The binder covered a surface of the PEGA domain-containing protein from Nitrosomonas that was made mostly of strands, with leucine and aromatic side chains lying among polar ones, and with the N-terminus and nearby loops completing the site.

Target sequence: MALEFIVVQYPEKREVFIDGQLCGLTDATLYIQTGTHRFHLGEPKNYHPSEIVQTIWNTNPLEPAVIVFEKEVST

Starting design, an 86-residue minibinder: SFDEILAEFKNYIDQMSRSDLETMLIALEGTYKELKENPNPSRPASAPFNGMFPDLKEAMAGIETHAMALRILEELIAHIKEKLAQ

At the start, the binder's second helix laid Thr23, Met24, Ile26 and Ala27 against a patch formed by target Leu3, Phe5, Tyr31 and Pro61. In and around its third helix, Arg43, Ala47 and Asn50 met the target's Gln21–Leu22 stretch, Met52 lay against target Leu3 and Tyr31, and Pro54 touched target Gln33. Binder Tyr12 reached target Met1 and Gln33. All structures and outcomes described here were computed by prediction, not measured.

## Trial 1: Ala27Leu

Ala27Leu, in the binder's second helix, made predicted affinity far lower and was dropped. The alanine's methyl group had rested against target Tyr31, whereas the leucine variant could not be placed reliably on the target. Leucine often suits an aromatic neighbour, so a shortage of room was a plausible cause.

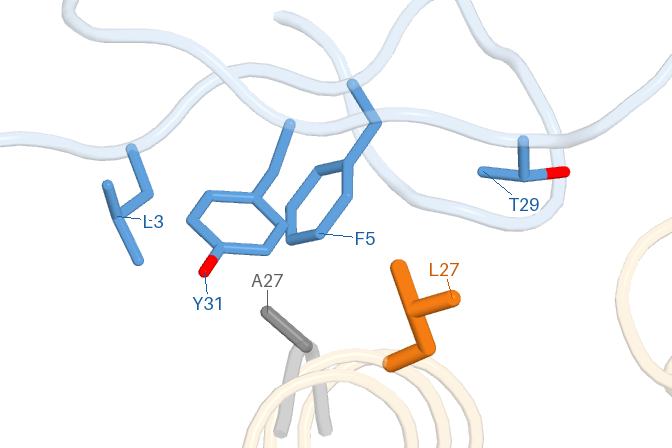
Ala27Leu beside target Leu3, Phe5, Thr29 and Tyr31, with the old side chain gray, the new one orange and target residues blue. Here and below, any dashes link polar atoms that lie close in one sampled model; only those that persist from model to model count as bonds in the text.

## Trial 2: Asn40Asp

Predicted affinity was higher with the loop edit Asn40Asp, which gave the best design so far. Neither side chain made steady contact with the target, but binder Arg43 gained packing and a salt bridge with target Glu15. The new charge may have acted indirectly, by shifting the loop.

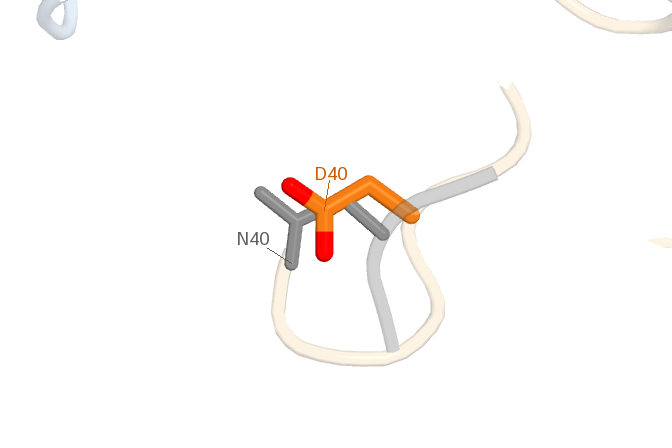
Asn40Asp, with no target residue close enough to draw.

## Trial 3: Ala27Val

With Ala27Val, predicted affinity was much lower, so alanine stayed. Its contact with target Tyr31 gave way to an uncertain placement of the whole binder. Valine adds only two carbons, but they branch next to the backbone, where a tightly seated helix would have trouble accommodating them.

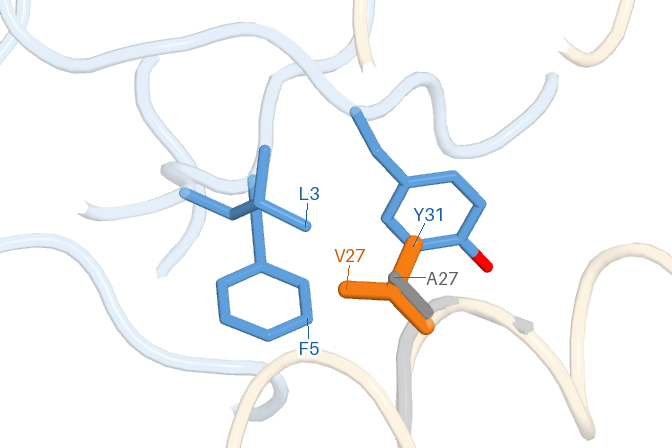
Ala27Val laid onto the earlier design's pose, near target Leu3, Phe5 and Tyr31.

## Trial 4: Pro48Phe

Pro48Phe, in the third helix, lowered predicted affinity and was not kept. Proline had grazed target Cys23, while phenylalanine found no steady partner. Binder Arg43 also lost its packing and salt bridge with target Glu15, suggesting that the rigid proline had helped to position the preceding loop.

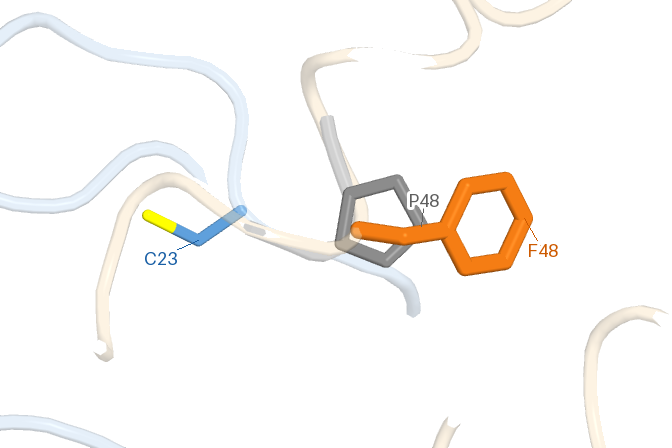
Pro48Phe beside target Cys23.

## Trial 5: Ile26Met

The second-helix edit Ile26Met gave lower predicted affinity and was discarded. Isoleucine had touched both Phe5 and Pro61 of the target; the more flexible methionine held only the proline. Binder Met52 gained a backbone hydrogen bond to target Gln33, which apparently did not make up for the poorer fit against the aromatic ring.

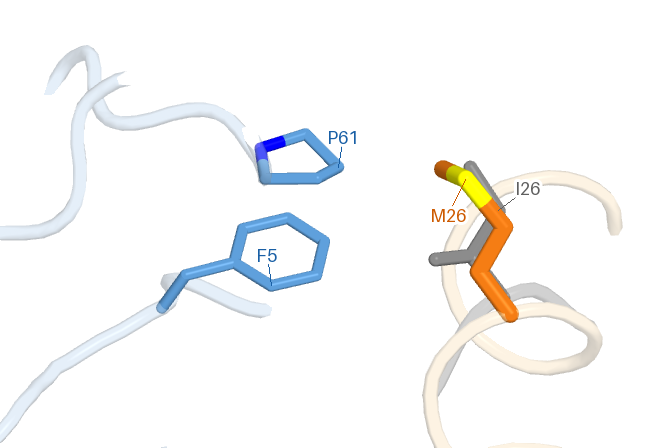
Ile26Met with target Phe5 and Pro61.

## Trial 6: Ala27Ile

Predicted affinity fell far lower with Ala27Ile, and the edit was set aside. Alanine had fitted against target Tyr31, but isoleucine yielded no dependable complex. As with leucine and valine, extra hydrophobic surface seemed of no use without space to hold it.

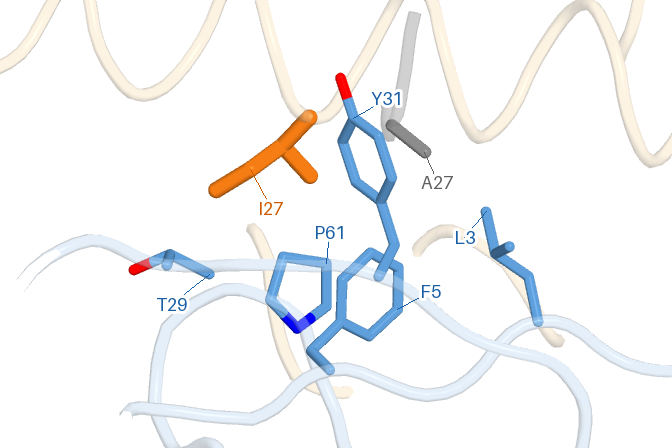
Ala27Ile among target Leu3, Phe5, Thr29, Tyr31 and Pro61.

## Trial 7: Gly51Leu and Met52Tyr

Together, Gly51Leu and Met52Tyr in the third helix gave much lower predicted affinity, and neither was retained. Glycine had lightly touched target Cys23, Tyr31, Ile32 and Gln33, and methionine had lain against target Leu3 and Tyr31. The variant had no well-defined position on the target. Added bulk may have blocked a close approach, though either edit could have been responsible.

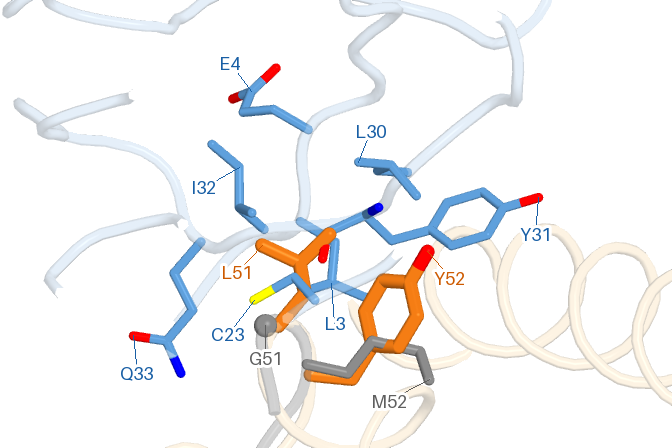
Gly51Leu and Met52Tyr laid onto the earlier design's pose, near target residues including Leu3, Cys23, Tyr31 and Gln33.

## Trial 8: Arg43Ile

Arg43Ile, in a binder loop, brought higher predicted affinity and joined Asn40Asp in the best design so far. Arginine had packed against target Glu15, Leu22 and Leu25 and formed a salt bridge with the glutamate. Isoleucine kept the packing without the bridge. An exposed ion pair competes with water and can be worth little, so a compact nonpolar group may have suited the leucines better.

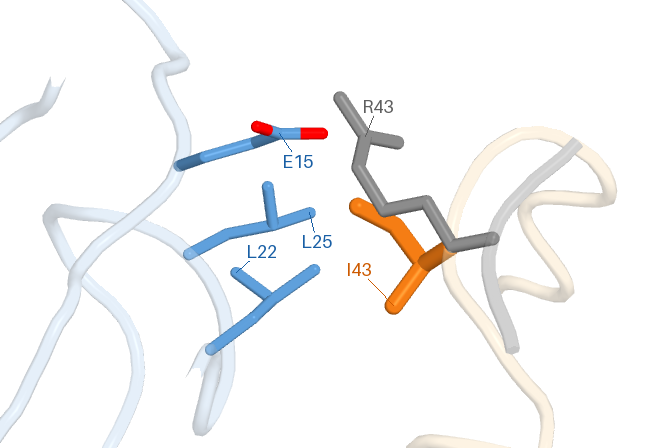
Arg43Ile with target Glu15, Leu22 and Leu25.

## Trial 9: Ala27Leu and Ala47Tyr

Pairing Ala27Leu with the third-helix edit Ala47Tyr left predicted affinity far lower, and both were dropped. Binder Ala27 had contacted target Tyr31, and binder Ala47 had contacted target Leu22 and Cys23; afterwards the complex was too uncertain to interpret. Ala27Leu had already done similar harm alone, so the tyrosine's own effect remained unknown.

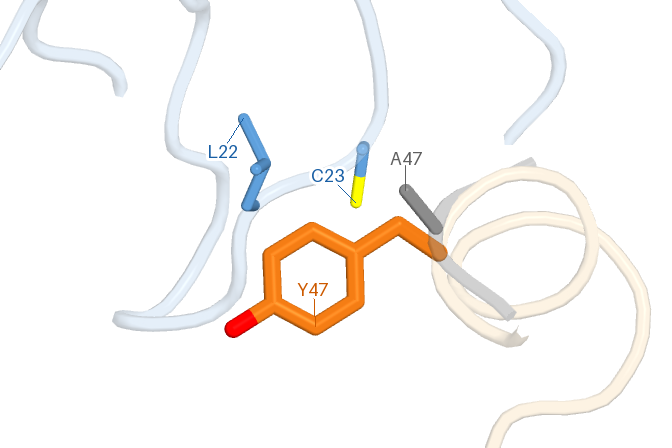
Ala47Tyr laid onto the earlier design's pose, beside target Leu22 and Cys23.

## Trial 10: Ser46Glu

Ser46Glu left predicted affinity about the same and was not carried forward. Neither serine nor glutamate engaged the target steadily from this loop position, which probably explained why added length and charge mattered so little.

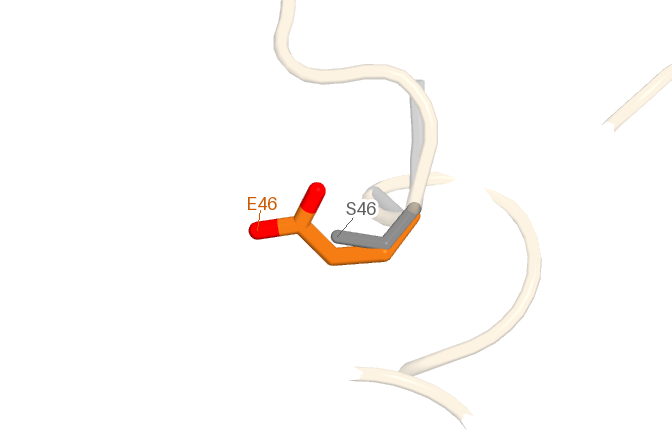
Ser46Glu, with no target residue near enough to show.

## Trial 11: Asp20Val and Ala47Ser

Much lower predicted affinity followed Asp20Val and Ala47Ser, so the pair was rejected. From the second helix, aspartate had brushed target Met1 and Ala2, while alanine had sat against target Leu22 and Cys23. No reliable arrangement emerged for the variant. Losing a polar group near the target's N-terminus or putting a hydroxyl on a nonpolar patch could each have been costly, but the trial did not separate them.

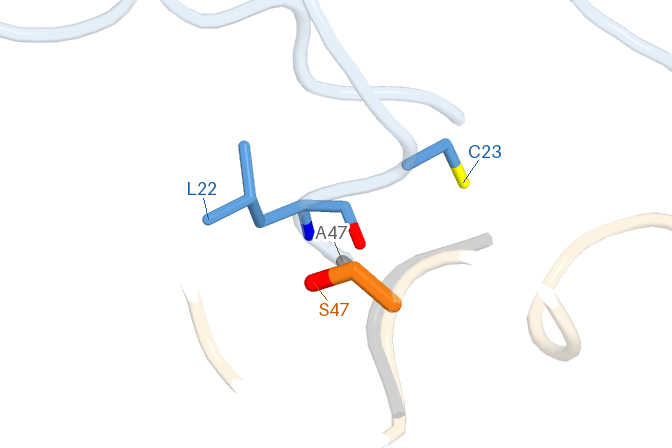
Ala47Ser laid onto the earlier design's pose, next to target Leu22 and Cys23.

## Trial 12: Ala27Phe

Ala27Phe drove predicted affinity far lower and was not adopted. In place of alanine's contact with target Tyr31, there was no trustworthy binding geometry. Aromatic rings can stack favorably, but a site that seemed too tight for valine was unlikely to admit a ring.

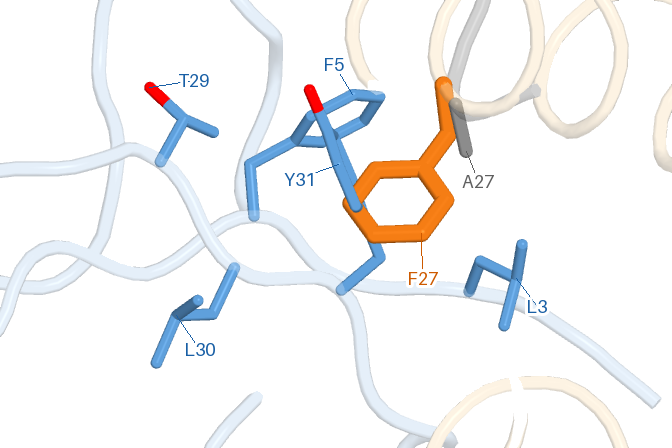
Ala27Phe laid onto the earlier design's pose, among target Leu3, Phe5, Thr29, Leu30 and Tyr31.

## Trial 13: Tyr12Met

Predicted affinity was essentially unchanged by Tyr12Met in the first helix, and tyrosine stayed. Methionine preserved the packing against target Met1 but lost tyrosine's hydrogen bond to target Gln33. Meanwhile, binder Asp20 gained a hydrogen bond to the backbone of target Met1. The changes may have offset each other, or both may have been minor.

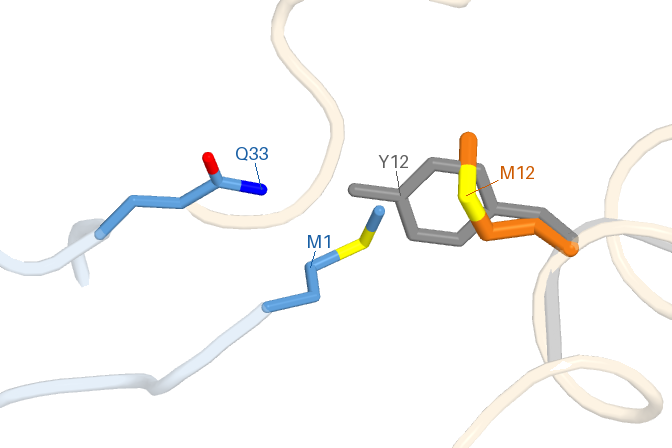
Tyr12Met with target Met1 and Gln33.

## Trial 14: Leu35Ile and Met60Arg

Leu35Ile in the second helix and Met60Arg in the fourth made predicted affinity far higher, and both entered the best design so far. Binder position 35 had no steady target contact before or after. Methionine had none either, and the arginine replacing it only grazed target Gln21, while binder Ile43 lost its packing against target Glu15 and Leu22. These contacts did not explain the gain, and neither edit could be credited alone.

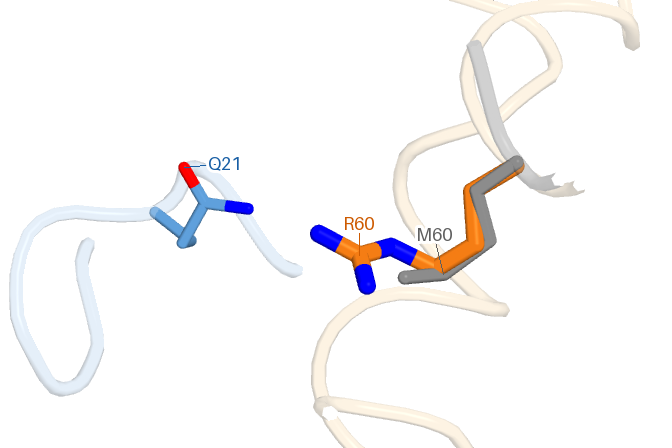
Met60Arg near target Gln21.

## Trial 15: Glu64Lys

The charge reversal Glu64Lys had little effect on predicted affinity and was left out. This loop position made no lasting target contact with either charge. Binder Asp20 stopped packing against target Ala2, at no evident cost.

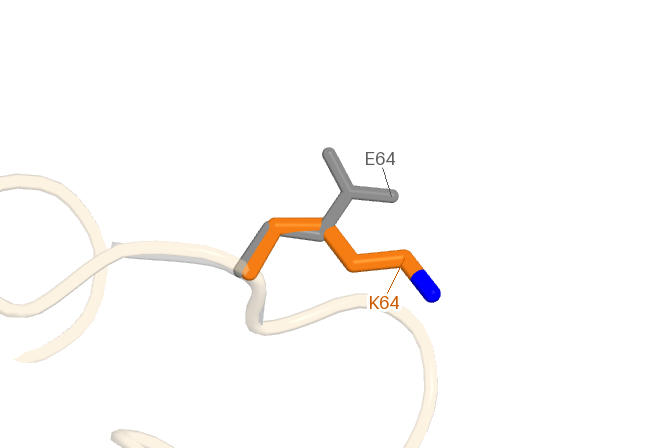
Glu64Lys, with no target residue within drawing distance.

## Trial 16: Ser46Glu and Asp55Glu

With the loop edits Ser46Glu and Asp55Glu, predicted affinity stayed about level, and neither was kept. Binder position 46 again had no steady partner. At binder position 55, glutamate formed a hydrogen bond to target Gln33 that the shorter aspartate had not made. Such a bond may simply have replaced bonds to water, leaving little net benefit.

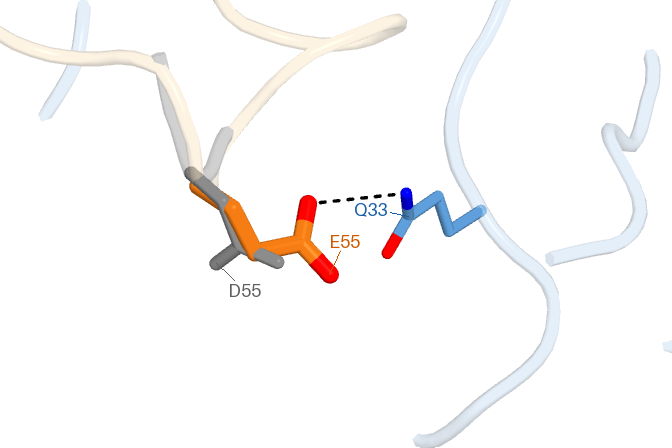
Asp55Glu beside target Gln33.

## Trial 17: Ile26Asn

Ile26Asn resulted in lower predicted affinity, so isoleucine remained. Asparagine still touched target Phe5 and Pro61, although binder Asp20 lost its packing against target Ala2. A polar amide was probably a poor partner for those nonpolar rings. Taken with Ile26Met, this suggested that both shape and hydrophobicity counted here.

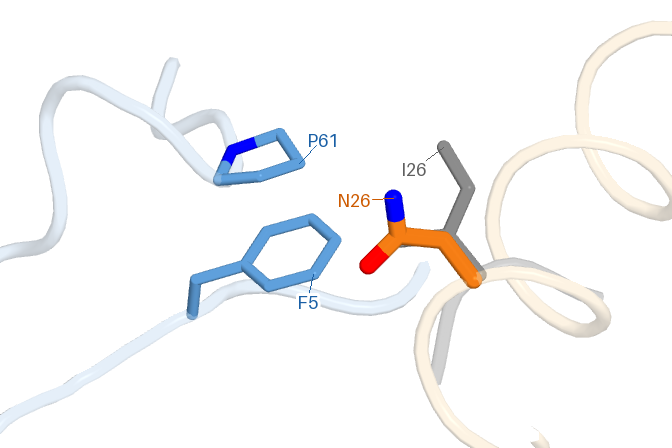
Ile26Asn with target Phe5 and Pro61.

## Trial 18: Ala27Thr

Predicted affinity was far lower for Ala27Thr, which was discarded. Threonine touched target Leu3 and Phe5 as well as alanine's partner, target Tyr31. However, binder Ile26 lost target Pro61, and binder Asp20 lost target Ala2. The larger side chain may have wedged the helix out of its seat, in keeping with every other replacement of this alanine.

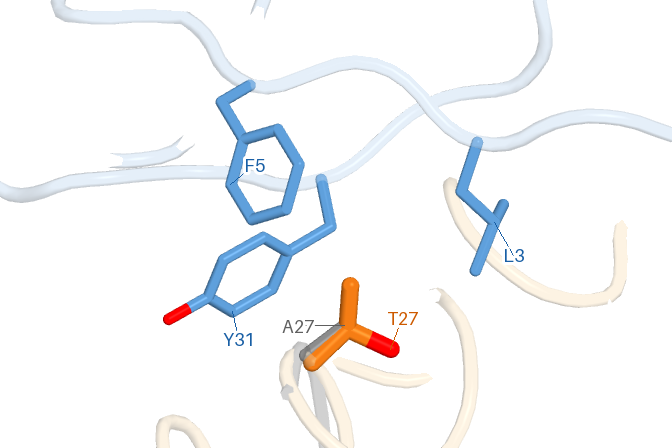
Ala27Thr against target Leu3, Phe5 and Tyr31.

## Trial 19: Met16Gln

Met16Gln, in the loop between the first two helices, gave higher predicted affinity and was kept. Methionine had only skimmed target Met1, whereas glutamine hydrogen-bonded to that residue's backbone. The backbones of binder Gly51 and Met52 also gained hydrogen bonds to target Gln33, with the glycine bonding to its main chain. The amide probably helped by satisfying a backbone group that methionine could not.

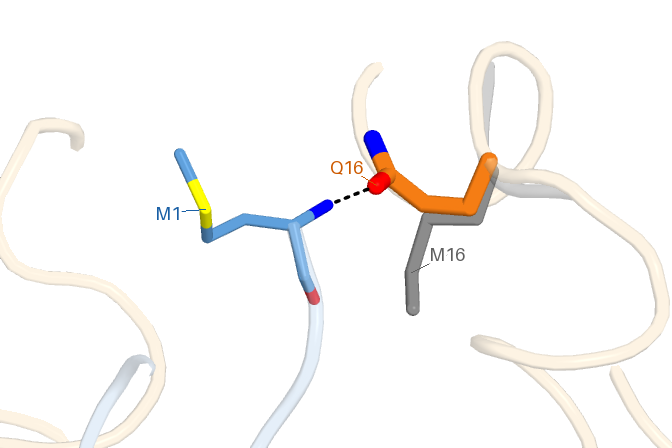
Met16Gln beside target Met1.

## What the target wanted from a binder

The best design overall came from trial 19 and carried Met16Gln, Leu35Ile, Asn40Asp, Arg43Ile and Met60Arg. Its predicted affinity was far higher than that of the starting design, and its interface was modelled with confidence.

Final sequence: SFDEILAEFKNYIDQQSRSDLETMLIALEGTYKEIKENPDPSIPASAPFNGMFPDLKEARAGIETHAMALRILEELIAHIKEKLAQ

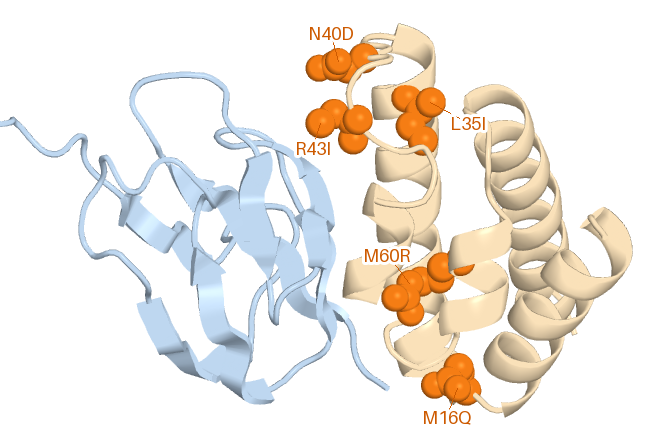
The whole final complex, with the target pale blue, the binder pale orange and side chains that differ from the start as orange spheres.

The predictions favored a second helix seated closely on target Leu3, Phe5, Tyr31 and Pro61, through binder Thr23, Met24, Ile26 and Ala27. The clearest preference was for tiny alanine at position 27, followed by branched, nonpolar isoleucine at 26.

Around target Leu22, Cys23 and Leu25, the favored design used compact nonpolar binder residues: Ile43, Pro44 and Ala47, with proline preferred to phenylalanine at 48. Binder Met52 covered target Leu3 and Tyr31. Hydrogen bonds to the target's backbone accompanied this packing, running from binder Gln16 and Asp20 to target Met1, from binder Asn50 to target Leu22, and from binder Gly51 to target Gln33. Binder Asp40 formed a salt bridge with target Lys13 in the final complex, though not when first introduced. Binder Ile35 and Arg60 were favored as a pair, for reasons the contacts left unclear.

On the binder, the predictions argued against enlarging Ala27, against methionine or asparagine at position 26, and against the combinations Gly51Leu with Met52Tyr and Asp20Val with Ala47Ser. The charged replacements at loop positions 46, 55 and 64 made little difference. Overall, they favored snug nonpolar packing without added bulk, bordered by polar groups able to reach the target's backbone.